The target was the protein adenylyltransferase MntA from Aphanizomenon flos-aquae: MQDKIPTIAELRELSLRLLTKIPYLKMLVLFGSRATGNINANSDWDFAVLYDEEKYNLYIQNNPLAAFVIPGILGEIFKINSDKIDIVELNHCSKLIAHFVARDGKVLYEEPGDEFDKFQQRVLLSNTEIKKIEKTKLENIENFLQRWGV

The starting design was a three-helix minibinder of 77 residues: MSRRTRELRRMFYRANYPALSDLADEVMDEILELRGELAVLEARGEDPARRREIREDLRELTRILQETKERMERLRQ

The site centered on a target helix bearing the hydrophobic residues Leu138, Ile141, Phe144, Leu145 and Trp148, against which the binder's second and third helices lay. The binder also reached a second hydrophobic patch (target Leu96, Ile97 and Phe100) and an acidic cluster (target Asp44, Asp46 and Asp86). Nothing was measured in a laboratory; every structure and outcome was a computational prediction. Each variant was built on and compared with the template, the best design up to that point.

The first variant changed leucine 32 to methionine and threonine 62 to lysine. Leu32, in helix 2, rested on target Phe144 and Trp148; Thr62, in helix 3, touched target Gly149 and hydrogen-bonded to the Val150 backbone. Engagement with the target was predicted to be preserved, and the template was unchanged. Methionine, also hydrophobic, kept leucine's partners, while lysine bonded to the target's Gly149 backbone, so each apparently filled the old role.

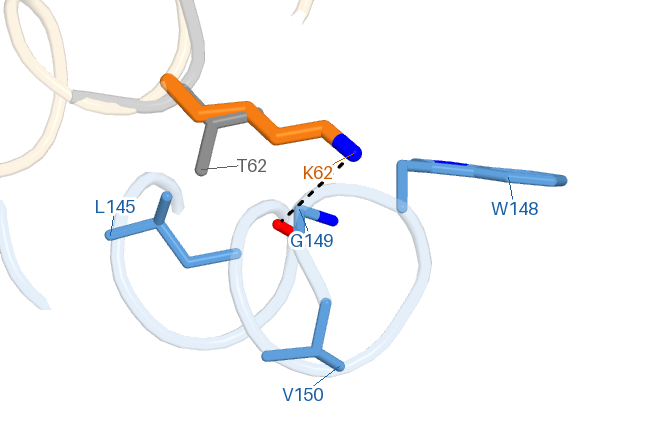
Threonine 62 to lysine is shown near target Gly149 and Val150, with the old side chain gray, the new one orange and target residues blue. Only one of the repeated predictions is pictured each time, with dashes for its possible hydrogen bonds; the text counts only contacts that most of the models share.

The next variant combined arginine 10 to glutamate, leucine 32 to aspartate, arginine 35 to glutamine and methionine 72 to isoleucine. Arg10 had no steady contact, Leu32 and Arg35 shared target Trp148, and Met72 covered target Leu138 and Ile141. This binder was predicted to match the template and was set aside. Asp32 left Trp148 but formed a salt bridge with target Arg147, which may have offset the lost hydrophobic contact.

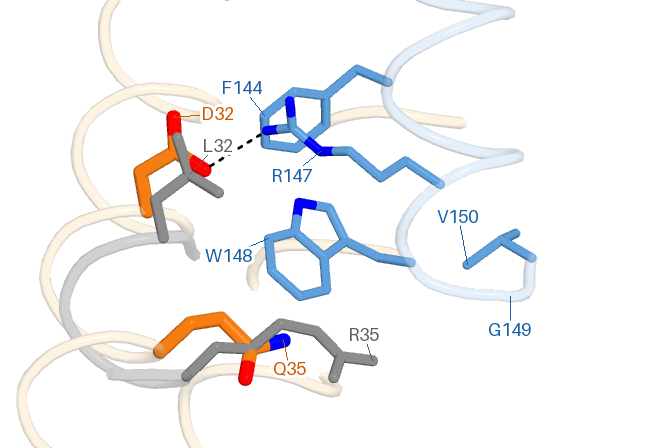
Leucine 32 to aspartate and arginine 35 to glutamine are shown with target Phe144, Arg147 and Trp148.

Arginine 10 to glutamate, outside the interface in helix 1, was then paired with threonine 62 to lysine, at the contact with target Gly149 and Val150. The prediction flagged no likely change in affinity, and neither was retained. Lys62 bonded to the target's Trp148 backbone. Binder Arg14 lost its salt bridges, suggesting that they were dispensable.

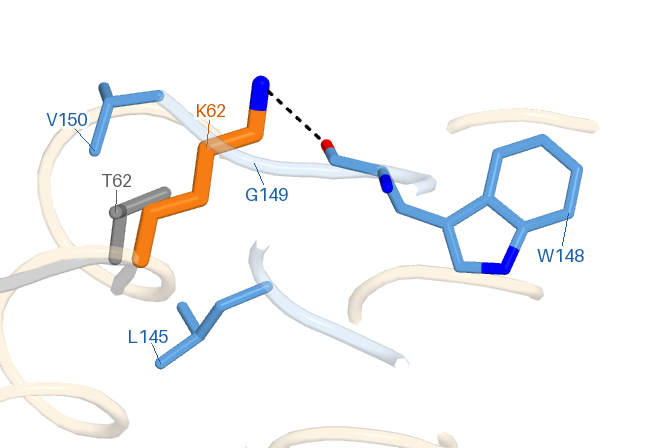
Threonine 62 to lysine is shown beside target Trp148 and Gly149.

Another variant carried arginine 14 to histidine, methionine 28 to histidine, leucine 32 to tyrosine and threonine 62 to tyrosine. Arg14 had paired with target Asp44 and Asp86, Met28 had covered target Ile141 and Phe144, and Leu32 and Thr62 had met the target's C-terminal end. The variant showed greatly reduced predicted binding and was discarded. Tyr62 reached Trp148, but His28 lost Ile141 and Tyr32 had no steady partner. Poorer coverage of the hydrophobic helix was a plausible cause.

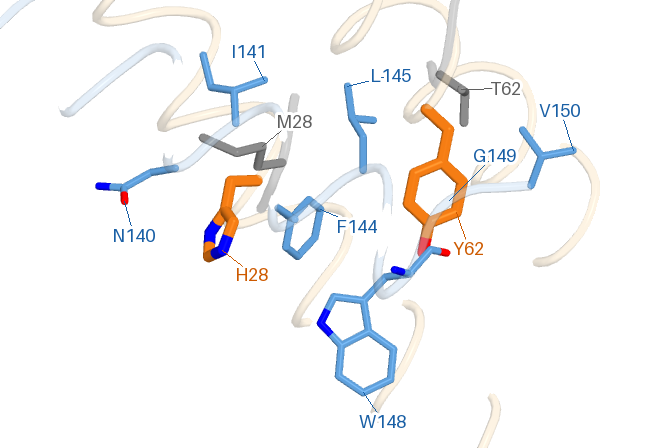
Threonine 62 to tyrosine and methionine 28 to histidine are shown with target Ile141, Phe144 and Trp148.

Tyrosine 17 to leucine and methionine 28 to phenylalanine both altered helix 2. Tyr17 had touched target Phe100 and hydrogen-bonded to Glu134, while Met28 lay on target Ile141 and Phe144. In predicted binding, the variant ranked alongside the template, which stayed. Phe28 preserved the hydrophobic contacts. Leu17 only grazed Glu134, so the tyrosine appeared inessential.

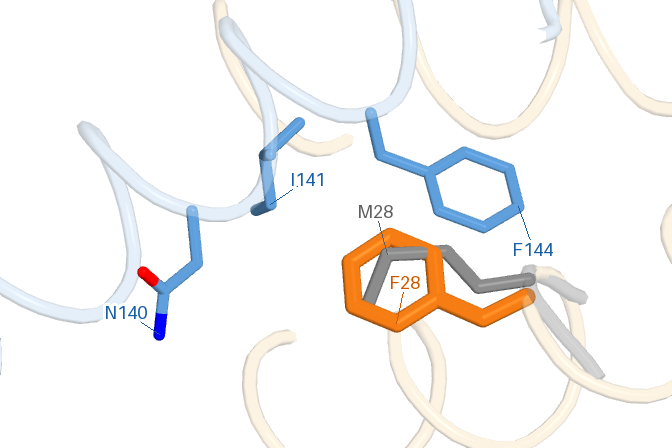
Methionine 28 to phenylalanine is shown against target Ile141 and Phe144.

Proline 18 to valine was combined with leucine 32 to phenylalanine and threonine 62 to asparagine. On the target, Pro18 had touched Ile97 and Phe100, Leu32 had touched Phe144 and Trp148, and Thr62 had bonded to Val150. The variant was dropped, with far weaker predicted binding. Val18 still met its patch, but Phe32 made no stable contact and Asn62 lacked the backbone hydrogen bond. As with tyrosine, a ring seemed to fit position 32 poorly, although its effect was not isolated.

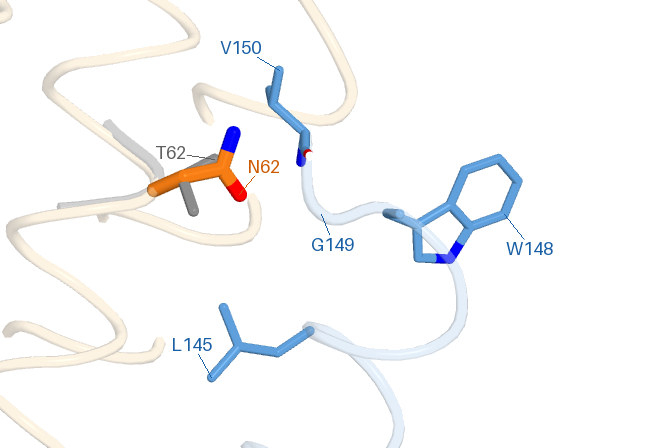
Threonine 62 to asparagine is shown near target Gly149 and Val150.

The next substitutions were leucine 32 to aspartate, arginine 51 to isoleucine, threonine 62 to lysine and methionine 72 to isoleucine. Arg51 had no steady partner; the others met the target between Leu138 and Val150. Engagement was predicted to hold level, so the template remained. Asp32 kept target Phe144, Lys62 moved onto Leu145 and Ile72 kept Leu138. Binder Ile31 picked up target Trp148, perhaps compensating for the missing leucine.

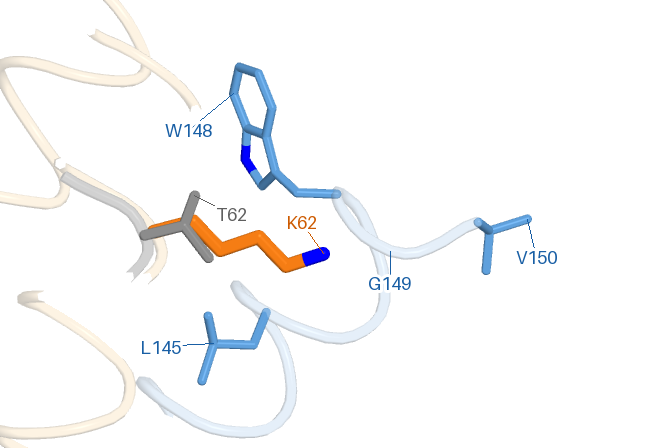
Threonine 62 to lysine is shown with target Leu145 and Trp148.

Tyrosine 17 to asparagine, arginine 59 to isoleucine and arginine 76 to phenylalanine followed. Tyr17 had contacted target Phe100 and Glu134, and the arginines had touched target Val150 and Leu138, respectively. This binder matched the template in computed binding and was not adopted. Asn17 lost contact, Ile59 kept Val150, and Phe76 spanned Glu134 and Leu138. Either the tyrosine contributed little or the new ring made up for it.

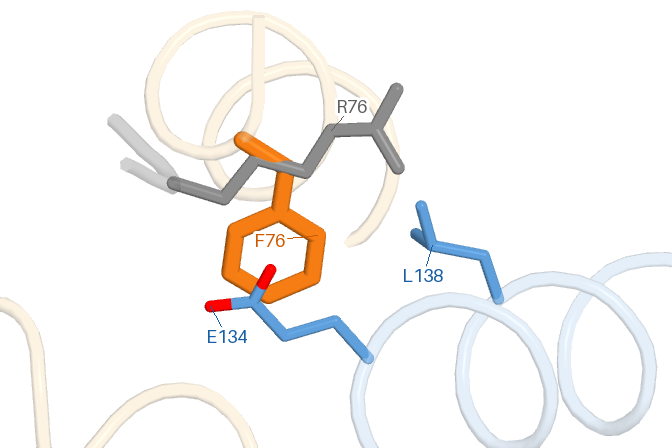
Arginine 76 to phenylalanine is shown beside target Glu134 and Leu138.

Alanine 19 to lysine was introduced with threonine 62 to lysine and threonine 68 to isoleucine. Of the old residues, only Thr62 had steadily touched the target, at Gly149 and Val150. The prediction flagged a gain in affinity, and this variant became the template. Lys19, early in helix 2, formed salt bridges with target Asp46 and Asp86. Placing a positive charge at the acidic cluster was the likeliest explanation, since Lys62 had appeared in neutral variants and Ile68 found no partner.

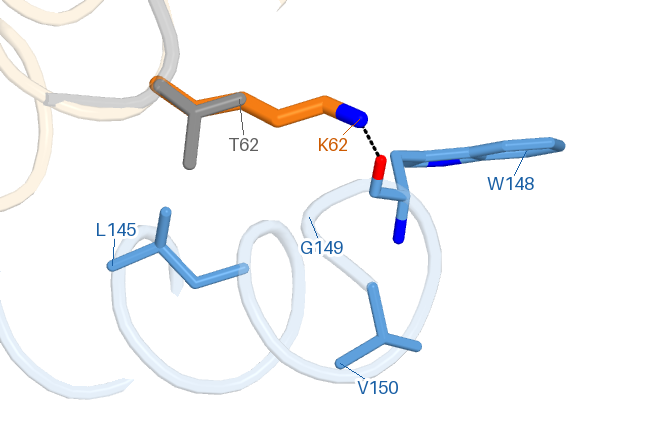
Threonine 62 to lysine is shown near target Trp148, Gly149 and Val150.

This template received aspartate 25 to tryptophan, methionine 28 to leucine, arginine 35 to methionine and leucine 65 to phenylalanine. Asp25 had paired with target Lys137, Arg35 had rested on target Trp148, and Met28 and Leu65 had shared target Ile141 and Phe144. The variant showed sharply reduced predicted binding and was rejected. It could not be placed reliably on the target, so no contacts could explain the loss. Crowding and removal of the salt bridge were possibilities.

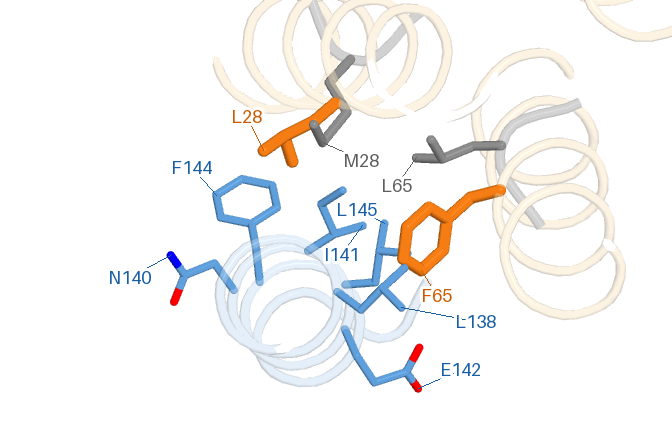
Leucine 65 to phenylalanine and methionine 28 to leucine are shown with target Ile141, Phe144 and Leu145.

Asparagine 16 to arginine, in a binder loop, accompanied lysine 62 to phenylalanine, glutamine 66 to methionine and lysine 69 to arginine. On the target, Asn16 had brushed Asp46, Lys62 had bonded to the Trp148 backbone, Gln66 had grazed Leu145 and Lys69 had paired with Glu142. Predicted binding ranked alongside that of the template, which was kept. Arg16 formed a salt bridge with Asp46, Phe62 and Met66 added hydrophobic contact, and Arg69 retained Glu142. Binder Glu73 now lay near Glu142, and repulsion may have offset the gains.

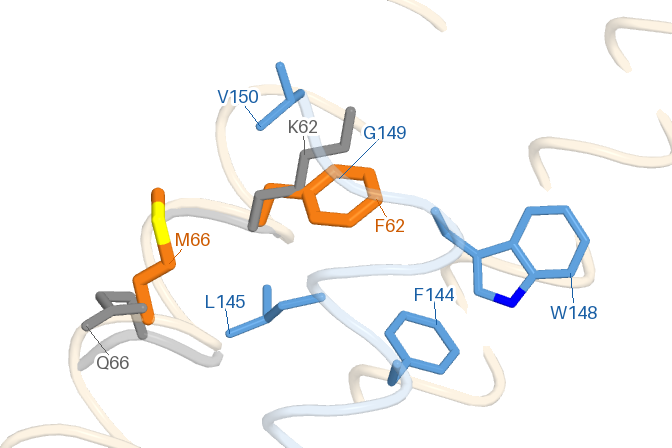
Lysine 62 to phenylalanine and glutamine 66 to methionine are shown with target Phe144, Leu145 and Trp148.

Aspartate 22 to phenylalanine was paired with arginine 76 to tyrosine. Asp22, in helix 2, had hydrogen-bonded to target Ser94, and Arg76 had leaned on target Leu138. The variant was dropped for weaker predicted binding. Phe22 only skimmed target Ile97, which binder Pro18 no longer touched. Tyr76 behaved like the phenylalanine tolerated there earlier, so losing the small polar side chain at 22 was the more probable cause.

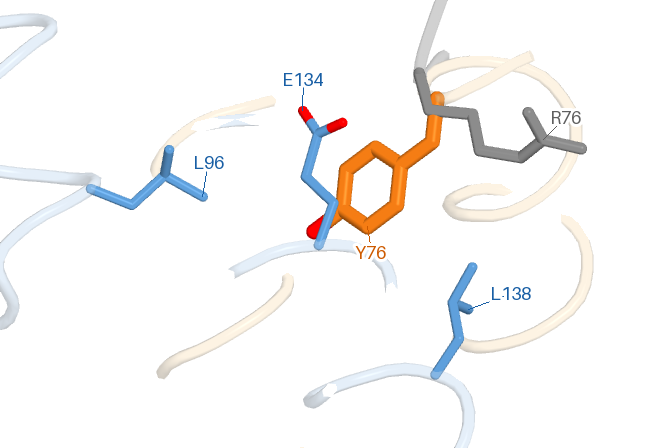
Arginine 76 to tyrosine is shown with target Leu96, Glu134 and Leu138.

Leucine 32 to methionine, at the contact with target Phe144 and Trp148, was next combined with arginine 55 to lysine, outside the interface in helix 3. Engagement was expected to be preserved, and the template stood. Met32 kept both aromatic partners and Lys55 made no steady contact, consistent with conservative substitutions.

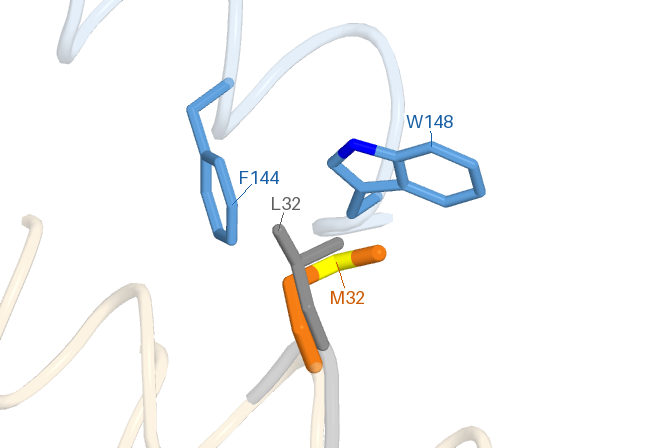
Leucine 32 to methionine is shown against target Phe144 and Trp148.

Another variant carried arginine 14 to tyrosine, leucine 32 to phenylalanine, arginine 35 to isoleucine and leucine 65 to tyrosine. Arg14 had paired with target Asp44, Leu32 and Arg35 had shared target Trp148, and Leu65 had sat among target Ile141, Phe144 and Leu145. This binder was predicted to underperform the template by far and was discarded. Tyr65 left Phe144 and hydrogen-bonded to target Glu142, and the whole binder shifted, separating its Ala24 from Ile141. The larger side chain at 65 may have displaced the helices.

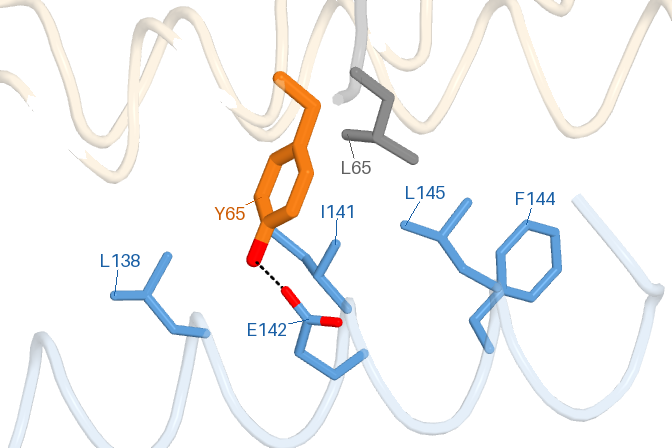
Leucine 65 to tyrosine is shown among target Ile141, Glu142, Phe144 and Leu145.

Arginine 14 to asparagine and leucine 32 to methionine replaced, respectively, the partner of target Asp44 and a partner of target Phe144 and Trp148. The prediction flagged little change in affinity, and the variant was set aside. Met32 held its contacts while Asn14 scarcely reached Asp44, again suggesting that this salt bridge mattered little.

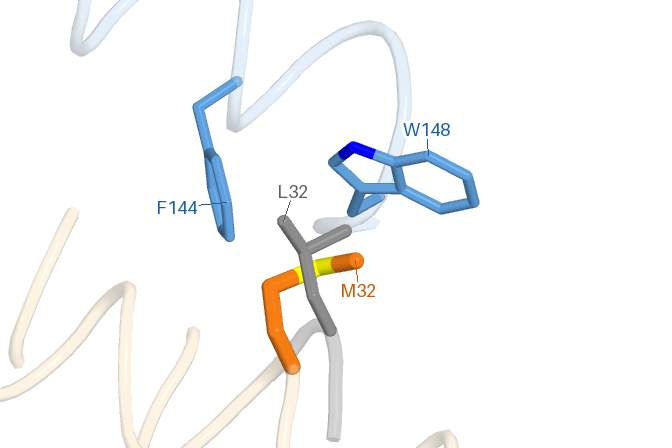
Leucine 32 to methionine is shown beside target Phe144 and Trp148.

Serine 21 to phenylalanine came with leucine 32 to methionine, proline 48 to glutamine and glutamate 56 to aspartate. Ser21, in helix 2, had only brushed target Leu96 and Lys137; Leu32 lay on target Phe144 and Trp148, and the other two had no steady partners. The variant showed improved predicted binding and became the template. Phe21 lay against target Leu96, Ile133, Glu134 and Lys137, whereas Met32 kept the old contacts and Gln48 and Asp56 made none. The ring probably filled space that serine had left open, since even glutamate and lysine offer nonpolar stems to rest on.

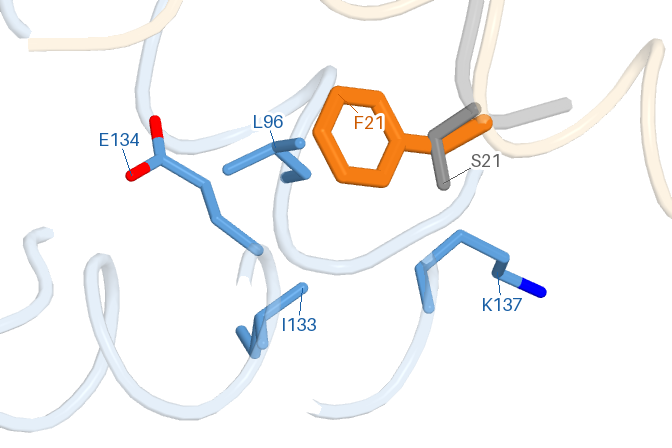
Serine 21 to phenylalanine is shown among target Leu96, Ile133, Glu134 and Lys137.

Aspartate 22 to leucine, arginine 35 to leucine and lysine 62 to leucine were then made together. The old residues had contacted target Ser94, Trp148 and Gly149, respectively. In predicted binding the variant ranked far below the template, and it was rejected. Every leucine touched the target, but the Ser94 hydrogen bond vanished and binder Pro18 left target Leu96 and Ile97. The resemblance to the Phe22 variant suggested that a hydrophobic residue at 22 unsettled this region.

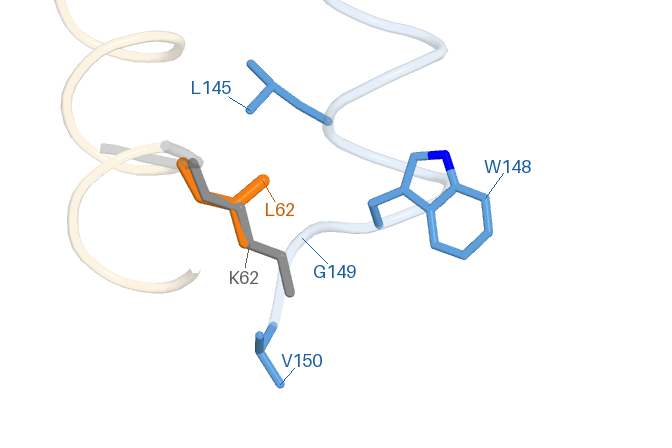
Lysine 62 to leucine is shown near target Trp148 and Gly149.

Arginine 51 to isoleucine and arginine 55 to lysine altered helix 3 positions without steady target contacts. The variant brought neither gain nor loss in predicted binding and was not kept. Both new side chains also stayed clear of the target, which probably explained the result.

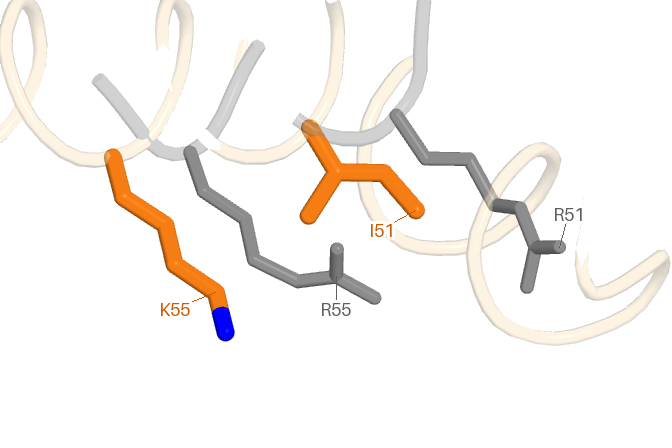
Arginine 51 to isoleucine and arginine 55 to lysine are shown, with no target residue near enough to draw.

Arginine 55 to lysine was also paired with methionine 72 to isoleucine. Arg55 lay outside the interface, while Met72 touched target Lys137, Leu138 and Ile141. Engagement was predicted to be slightly enhanced, and both substitutions were kept. Ile72 retained only Leu138, and binder Phe21 lost target Ile133. The contacts did not explain this small gain, and both substitutions had earlier appeared in neutral variants.

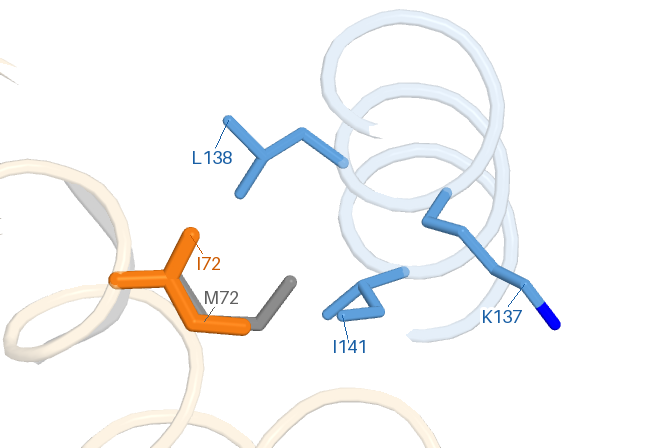
Methionine 72 to isoleucine is shown with target Lys137, Leu138 and Ile141.

That variant was the best overall, with a confidently modelled interface and predicted binding far better than that of the starting design: MSRRTRELRRMFYRANYPKLFDLADEVMDEIMELRGELAVLEARGEDQARRREIKDDLRELKRILQEIKERIERLRQ

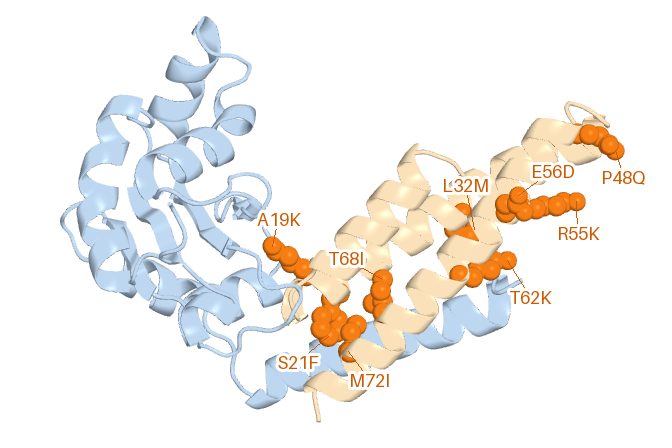
The final complex is shown with the target pale blue, the binder pale orange and the side chains that differ from the start as orange spheres.

The design carried forward Lys19, Phe21, Met32, Gln48, Lys55, Asp56, Lys62, Ile68 and Ile72. Because substitutions always came in groups, their individual contributions remained inferences.

The predictions favored a binder that covered the target helix from Leu138 to Trp148 with well-fitted hydrophobic side chains, here Ala24, Met28, Ile31, Met32, Leu65 and Ile72. The clearest gains accompanied a positive residue at binder position 19, facing target Asp46 and Asp86, and an aromatic ring at 21, between target Leu96 and Lys137. The best design also kept Pro18 on the second hydrophobic patch, Asp22 bonded to target Ser94 and Asp25 paired with target Lys137. Binder positions 14 and 17 were more forgiving, and 62 accepted lysine or phenylalanine. The choices to avoid were those that recurred in variants with weaker predicted binding: aromatic rings at binder positions 32 and 65, and hydrophobic replacements for Asp22 and Arg35.